Interviewer: What surface does this binder cover?

Designer: A helical face of an EDRF1 TPR repeats region domain-containing protein from Rotaria socialis, where charged side chains surround a hydrophobic patch. The binder is a nanobody, numbered sequentially along its chain. All structures and binding outcomes here are computed, not measured.

Interviewer: The target is: MGAYWMNKCAQAAKNFDHEAAKEVKDQFRKSFESFDAGIQAFEKINDKSNIALLHSKLGRLMSYYAQFYAPVVNGVRQEFYQQKRQSYQKAFDYFHRGLKLIENRPDLSDIYRTLSWELSNTYFTMATSLQDYAPLITMSQDDIEKEIIDCMTRALKHLDIELNTPSSHRYTLAKYRAATIHHRLASLLHNPP

The starting nanobody is: QVQLVESGGGLVQPGGRLRLSCAASGFTFLRARMQWYRQSPGTERELVAAIDDVFNDIDYGDSVKGRFTISRDNAKTTVYLEMNSLKPEDTATYYCSARAAGKRYWGRGTQVTVSS

The two are predicted to dock like this:
Amino acid sequence: MGAYWMNKCAQAAKNFDHEAAKEVKDQFRKSFESFDAGIQAFEKINDKSNIALLHSKLGRLMSYYAQFYAPVVNGVRQEFYQQKRQSYQKAFDYFHRGLKLIENRPDLSDIYRTLSWELSNTYFTMATSLQDYAPLITMSQDDIEKEIIDCMTRALKHLDIELNTPSSHRYTLAKYRAATIHHRLASLLHNPP
Amino acid sequence: QVQLVESGGGLVQPGGRLRLSCAASGFTFLRARMQWYRQSPGTERELVAAIDDVFNDIDYGDSVKGRFTISRDNAKTTVYLEMNSLKPEDTATYYCSARAAGKRYWGRGTQVTVSS
């Protein structure tokens, strides 16, 4: 299945090994093909729960691929940043398609909450990546700040489900994450250049 | 049904250039890895070039790097191979291939002959 390759892809993104780059890209491709084939199989039997979960897997895969471009080449040039953004946008598209598929299925609320959680994490990851690599990006500081604020705001939006459910196993982590986001936003907005 | 239709092959002199096209239909083009393979008589098919829109990735065989360029037009669902500085050893049948949803598909091929 794709889970084994997903773990390999995440580890390669952290290690920053240029000489393994071809093998890492092949691992991403194998994972994509596995998840895509799974979607087609579950579409045949109209298994919306598994289709939505596979979209979550694809969303996470594209998020890890976006992270692969960060510091692997000793800095982020504009062209690598655009590739990173494209991969994050594909991740968001996969998560939103999964959410759309089951939005009218209250019996699948646990999957819906999982997708919302993954989407929030992905927005948060993109925002922190922008903050960490801002000096290496050729965008204006104002444009970078606007994008960080948008991503953090969207991350908060998708935390609302967990924040309104004190019994959730993610509740404490969601509260910590929301506090972190609010602190970062307050610091950014009250500490102008 | 899946269809891959190659065109643009022919006879060309050494040092010349050709542009191959592959019109694709019957699958989700944006999710497919599109490839060019070639086969000379008495040899196995070999990868010439690949392009992957999902990951924005392009690969070339070692013997064609710097001389060949793969590209795609998503609106026309067409893949191209620009072949420059052609050599007699590039003589082969060139096949368009697509890998989508775990399956591989082949076109019928187009002949490229590089000869004086």

Each variant is compared with the template, the best design so far. Claim: R31K+F55G and the starting template are predicted to bind about equally. True or false?

Designer: False; the variant is predicted to bind far worse, with no reliable pose. In the template, CDR1's R31 forms a salt bridge with target D36, and CDR2's F55 lies against target F28, R29, F32, M62 and Y65. Lysine keeps the charge but glycine removes the ring, so I suspect lost packing.

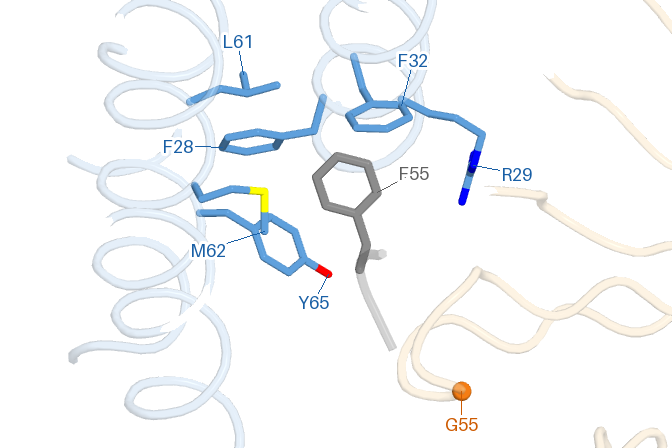
F55G laid onto the template's pose near target F28, F32 and Y65, with the old side chain gray, the new residue orange and target residues blue. Here and below, any dashes link polar atoms that lie close in one sampled model; the discussion ignores those that don't recur across predictions.

Interviewer: What's the predicted outcome of F55M+R99W?

Designer: A large reduction, and no dependable placement. Methionine is hydrophobic but lacks F55's flat ring, while tryptophan cannot reproduce the salt bridge from CDR3's R99 to target E33. Either could be responsible.

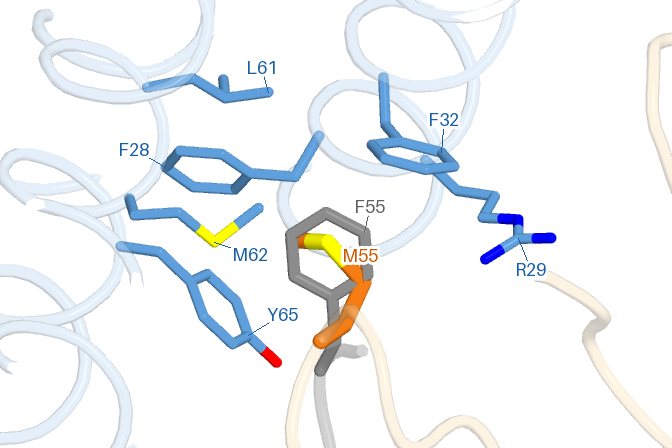
F55M beside target F28, F32, M62 and Y65.

Interviewer: Say we engineer in D52Q+A101K. Gain, loss or no real change in predicted binding?

Designer: A large loss, leaving the pose uncertain. Glutamine removes the charge that pairs CDR2's D52 with target R29. Lysine adds a long side chain where CDR3's A101 only grazes target D36, A37 and Q40.

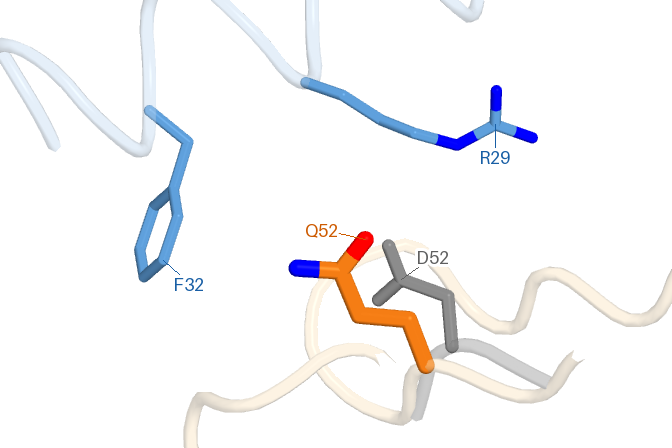
D52Q near target R29 and F32.

Interviewer: Predict the effect of R33Y+D52E on complex formation.

Designer: It is predicted to be strongly disfavoured, with no convincing pose. Tyrosine removes a like-charge pairing between CDR1's R33 and target R29, and glutamate keeps D52's charge, so charge alone doesn't explain it. Bulk or reach may matter.

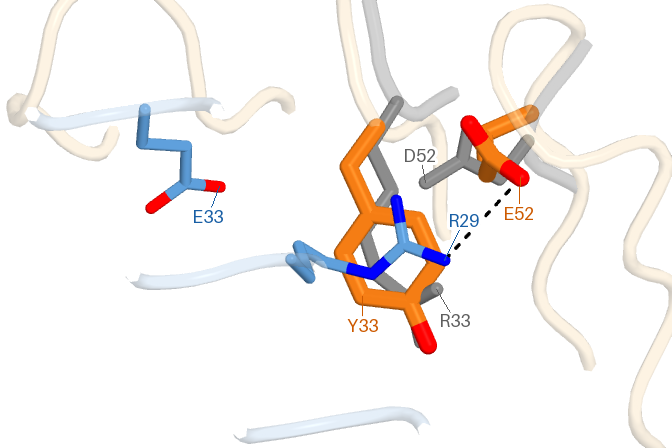
R33Y+D52E near target R29 and E33.

Interviewer: Is the nanobody predicted to bind better with R99F+A101S?

Designer: No, worse. F99 still rests against target E33 but cannot form the salt bridge. S101 gains a hydrogen bond to target Q40, while binder R31 loses its packing on target F32. The new bond apparently doesn't compensate.

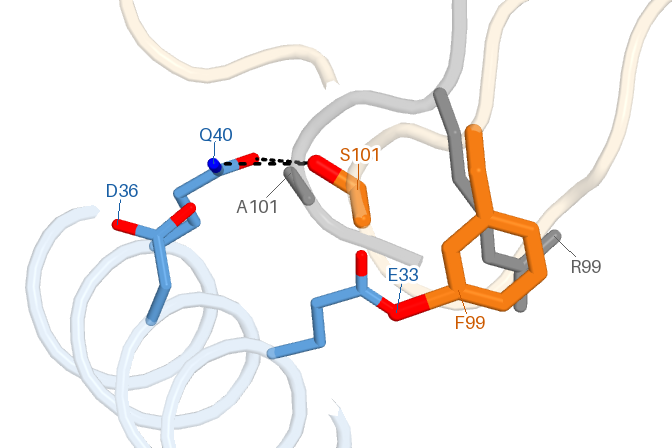
R99F+A101S near target E33, D36 and Q40.

Interviewer: Would R99S+A101G be a step backward in the predictions?

Designer: No, more like standing still, so the template stays. S99 hardly reaches target E33, and G101 brushes the same residues as alanine. The R99 salt bridge therefore looks dispensable here; the previous loss may owe more to the incoming side chains.

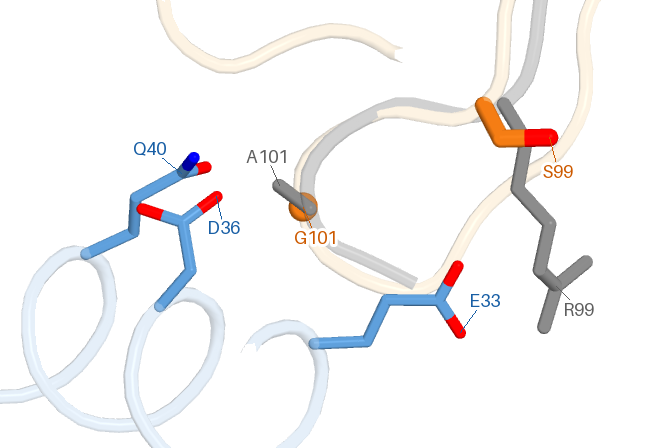
R99S+A101G near target E33, D36 and Q40.

Interviewer: True or false: F55W+N56I and the template have about equal predicted binding?

Designer: False; the variant is predicted to be far worse and has no trustworthy pose. Tryptophan may be too large for F55's hydrophobic site, and isoleucine cannot make the hydrogen bond from CDR2's N56 to target Q86.

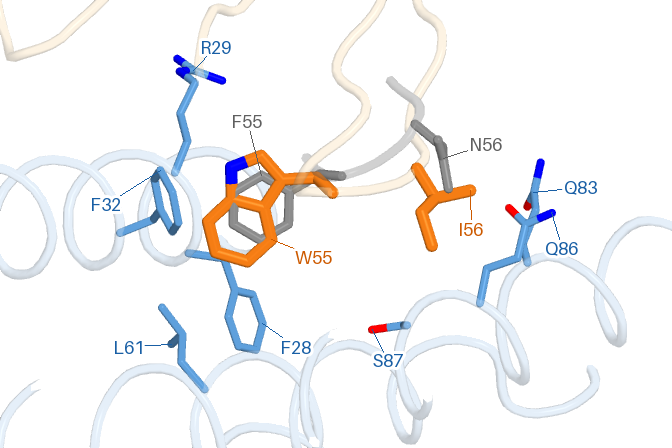
F55W+N56I near target F28, F32 and Q86.

Interviewer: What's the computed outcome of N56G+A101G?

Designer: No meaningful shift. G56 gives up the bond to target Q86, G101's backbone hydrogen-bonds to target D36, and binder D57 gains packing on target K25. N56's bond seems expendable, which points to tryptophan or isoleucine fitting poorly in the previous variant.

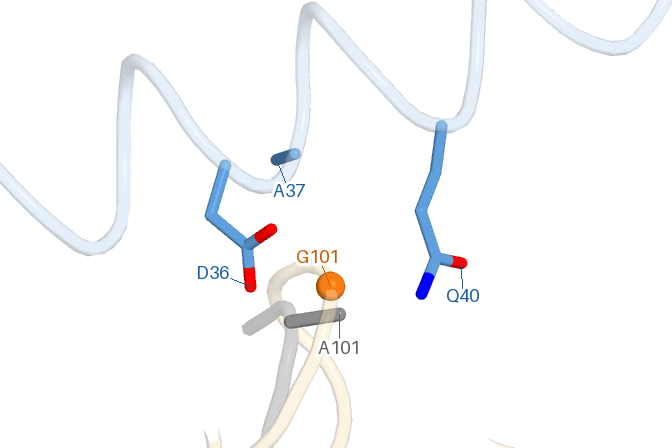
A101G beside target D36, A37 and Q40.

Interviewer: Say we introduce R31N+V54Q. Predicted gain, loss or no real change?

Designer: A gain, and this becomes the template. N31 keeps the packing on target F32 and D36, trades the D36 salt bridge for a hydrogen bond, and no longer puts a positive charge near target R97. In CDR2, Q54 retains valine's contacts with target F32 and M62 and adds a hydrogen bond to Y94. Either mutation could be helping.

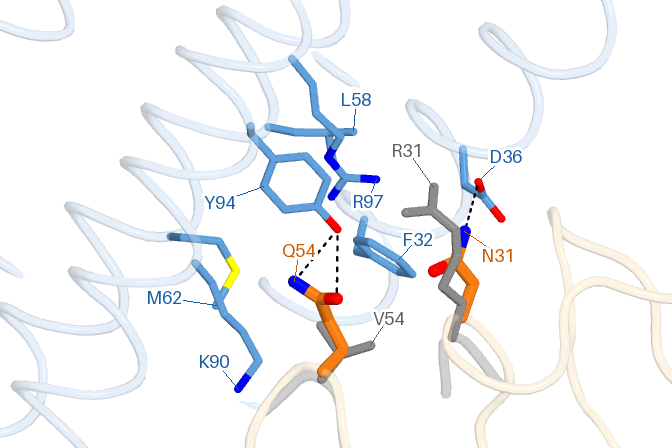
R31N+V54Q among target F32, D36, M62, Y94 and R97.

Interviewer: Predict how N31D+D53E affects complex formation.

Designer: It is predicted to be heavily disfavoured, with the pose unresolved. Aspartate puts a negative charge where N31 bonds to acidic target D36, a plausible repulsion. CDR2's D53 makes a backbone hydrogen bond to target K90, which glutamate could in principle keep.

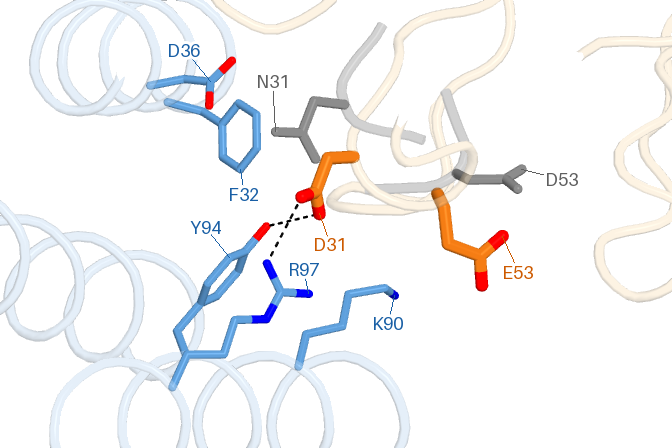
N31D+D53E near target D36, K90 and R97.

Interviewer: Does N31D+D53Y improve predicted binding?

Designer: No, it is far worse. D31 gains a salt bridge with target R97 and a hydrogen bond to Y94, but sits near the like charge of D36. Y53 keeps the backbone bond to target K90 and packs against it, while binder Q54 loses its bond to Y94. Both N31D variants suggest an acid is unwelcome there, though neither isolates it.

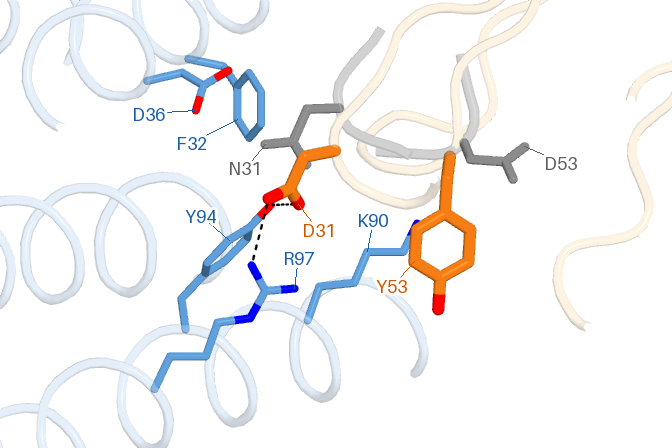
N31D+D53Y near target D36, K90, Y94 and R97.

Interviewer: Would R33E+G102L be a predicted step backward?

Designer: No, a step forward, and the new template. Binder E33 has little contact with target R29, but the like-charge pairing is gone. In CDR3, where glycine only skimmed target E33, L102 packs against E33 and S34 and makes a backbone hydrogen bond to E33. Binder R99 gains a salt bridge with target D26, while binder D57 loses its bridge to R29. Less repulsion and more packing may both contribute.

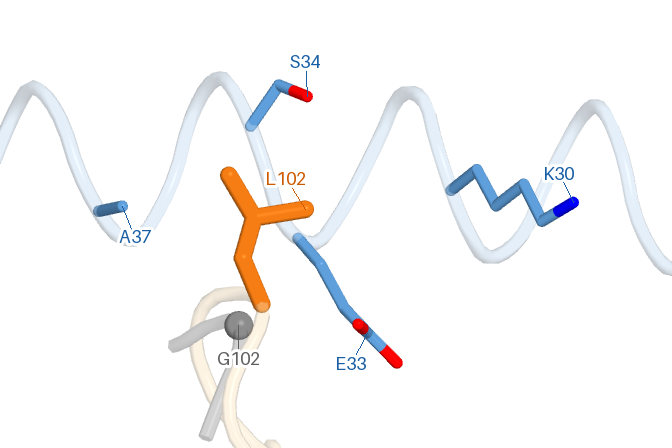
G102L beside target K30, E33, S34 and A37.

Interviewer: Claim: N31Y+L102V matches the template in predicted binding. True or false?

Designer: False; it is predicted to bind far worse, without a credible pose. Tyrosine may crowd the spot where N31 hydrogen-bonds to target D36 and, through its backbone, to R29. Valine, shorter and branched near the backbone, may not reproduce leucine's fit against target E33 and S34.

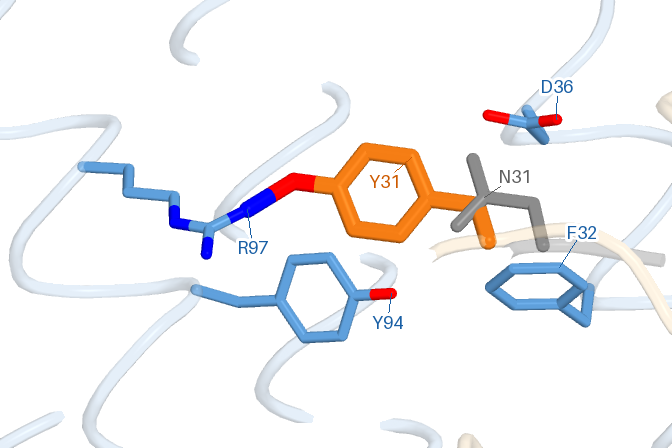
N31Y near target F32, D36, Y94 and R97.

Interviewer: What outcome is expected for N31Y+D52W?

Designer: A large reduction. Y31 hydrogen-bonds to target H55 and R97 instead of R29 and D36. W52 lies against target R29, F32 and E33 but forfeits the R29 salt bridge. Binder F55 also loses a backbone bond to target Y65, and R99 its bridge to target D26. The rings find new contacts, apparently at the expense of better ones.

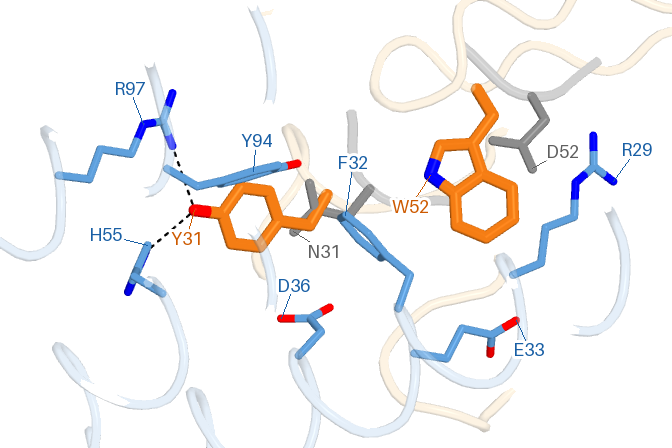
N31Y+D52W among target R29, F32, D36, H55 and R97.

Interviewer: Say we build in R99D+L102R. Gain, loss or no real change in the prediction?

Designer: A large loss, with no settled pose. R99 pairs with target D26 and E33, so aspartate there probably turns attraction into repulsion, which neutral serine would not. Arginine also replaces L102's hydrophobic side chain with a charged one, so the cause remains shared or uncertain.

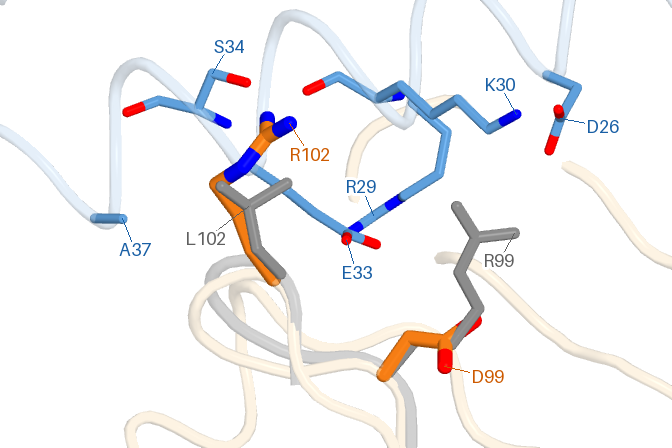
R99D+L102R laid onto the template's pose near target D26, R29, E33 and S34.

Interviewer: What do you predict for complex formation with Q54V+D57S?

Designer: It is predicted to be favoured, and this variant takes over as template. The restored V54 packs on target F32 and M62, giving up the Y94 hydrogen bond. In CDR2, S57 drops aspartate's salt bridge with target K25, but binder E33 and D52 both form one instead. Perhaps those acids serve K25 better. Valine's return also hints that N31 drove the earlier gain.

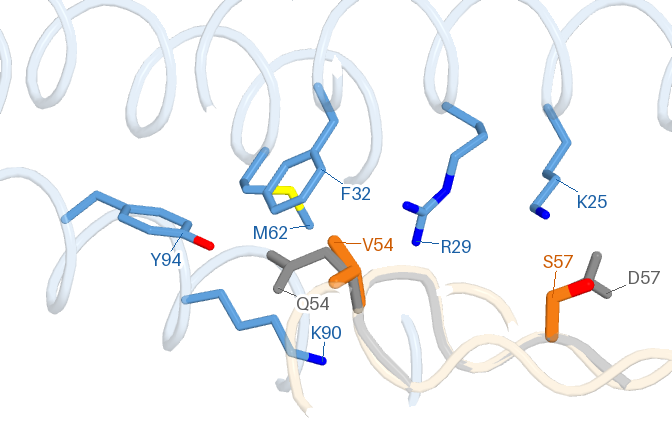
Q54V+D57S near target K25, F32, M62 and Y94.

Interviewer: Is binding predicted to be better with N31R+V54W?

Designer: No, far worse. R31 regains its salt bridge with target D36. W54 keeps contact with target F32 but leaves M62 for K90 and Y94, and binder D53 and N56 lose their hydrogen bonds to K90. Tryptophan may displace the loop, though arginine's return could also cost something.

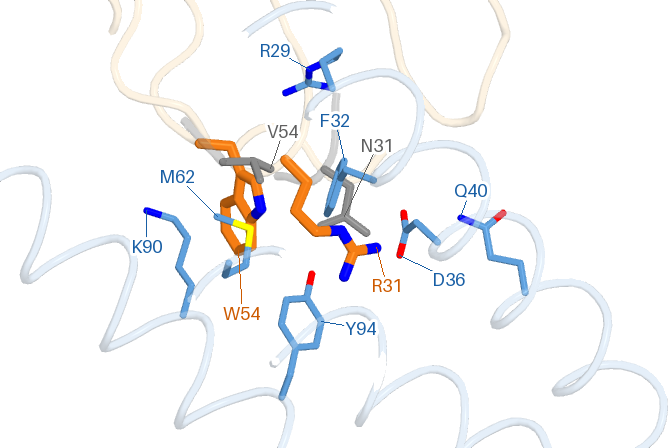
N31R+V54W near target F32, D36, M62, K90 and Y94.

Interviewer: Would S57T+L102E set predicted binding back?

Designer: No, it amounts to standing still, and the template is kept. T57 packs against target K25, which serine scarcely reached. E102 keeps leucine's packing on target E33, S34 and A37 without the backbone bond, and binder N56 loses packing on target Q86. Position 102 evidently need not be hydrophobic, unless threonine masks a cost.

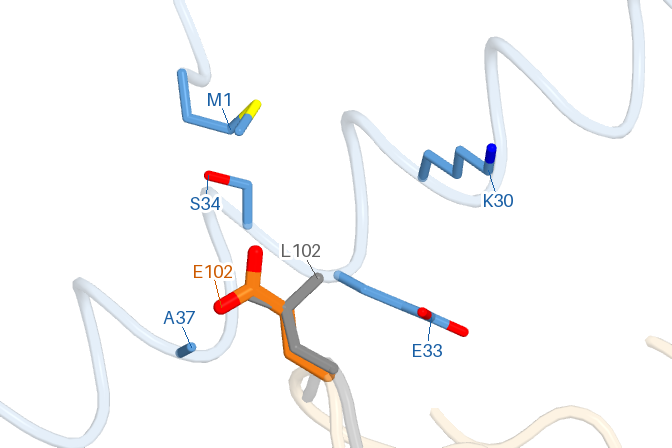
L102E beside target K30, E33, S34 and A37.

Interviewer: Which design comes out best overall?

Designer: The one carrying R31N+R33E+D57S+G102L. It is predicted to bind far better than the start, with a confidently modelled interface.

Its sequence is: QVQLVESGGGLVQPGGRLRLSCAASGFTFLNAEMQWYRQSPGTERELVAAIDDVFNSIDYGDSVKGRFTISRDNAKTTVYLEMNSLKPEDTATYYCSARAALKRYWGRGTQVTVSS

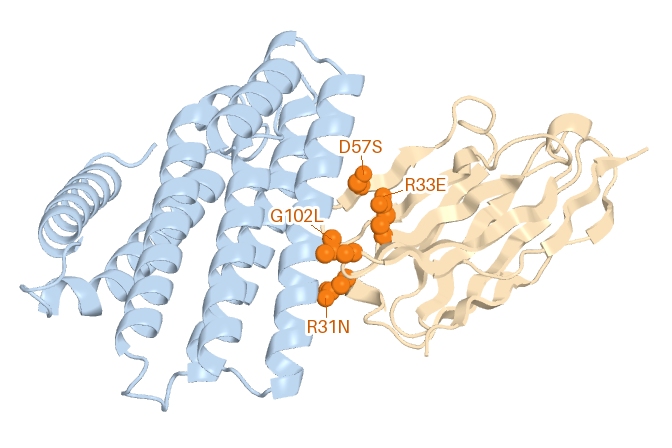
The final complex, with the target pale blue, the binder pale orange and side chains that differ from the start as orange spheres.

Interviewer: So what does this target want from a binder?

Designer: The predictions favour a hydrophobic centre in CDR2: F55 against target F28, F32, M62 and Y65, with compact V54 beside it, although glutamine also works at 54. Binder D53 and N56 hydrogen-bond to target K90.

Around that centre, they favour matched charges. Binder D52 pairs with target K25 and R29, binder E33 with K25, and binder D59 with K22, while R99 meets target D26 and E33. Position 31 suits a small neutral amide that bonds to target D36. Small side chains suit 57 and 101, and leucine or glutamate at 102 can pack along the target helix.

The predictions argue against replacing F55 or D52, against acids at 31 or 99, and against large rings at 31, 54 or 99. Because the mutations come in pairs, each of these preferences is an inference.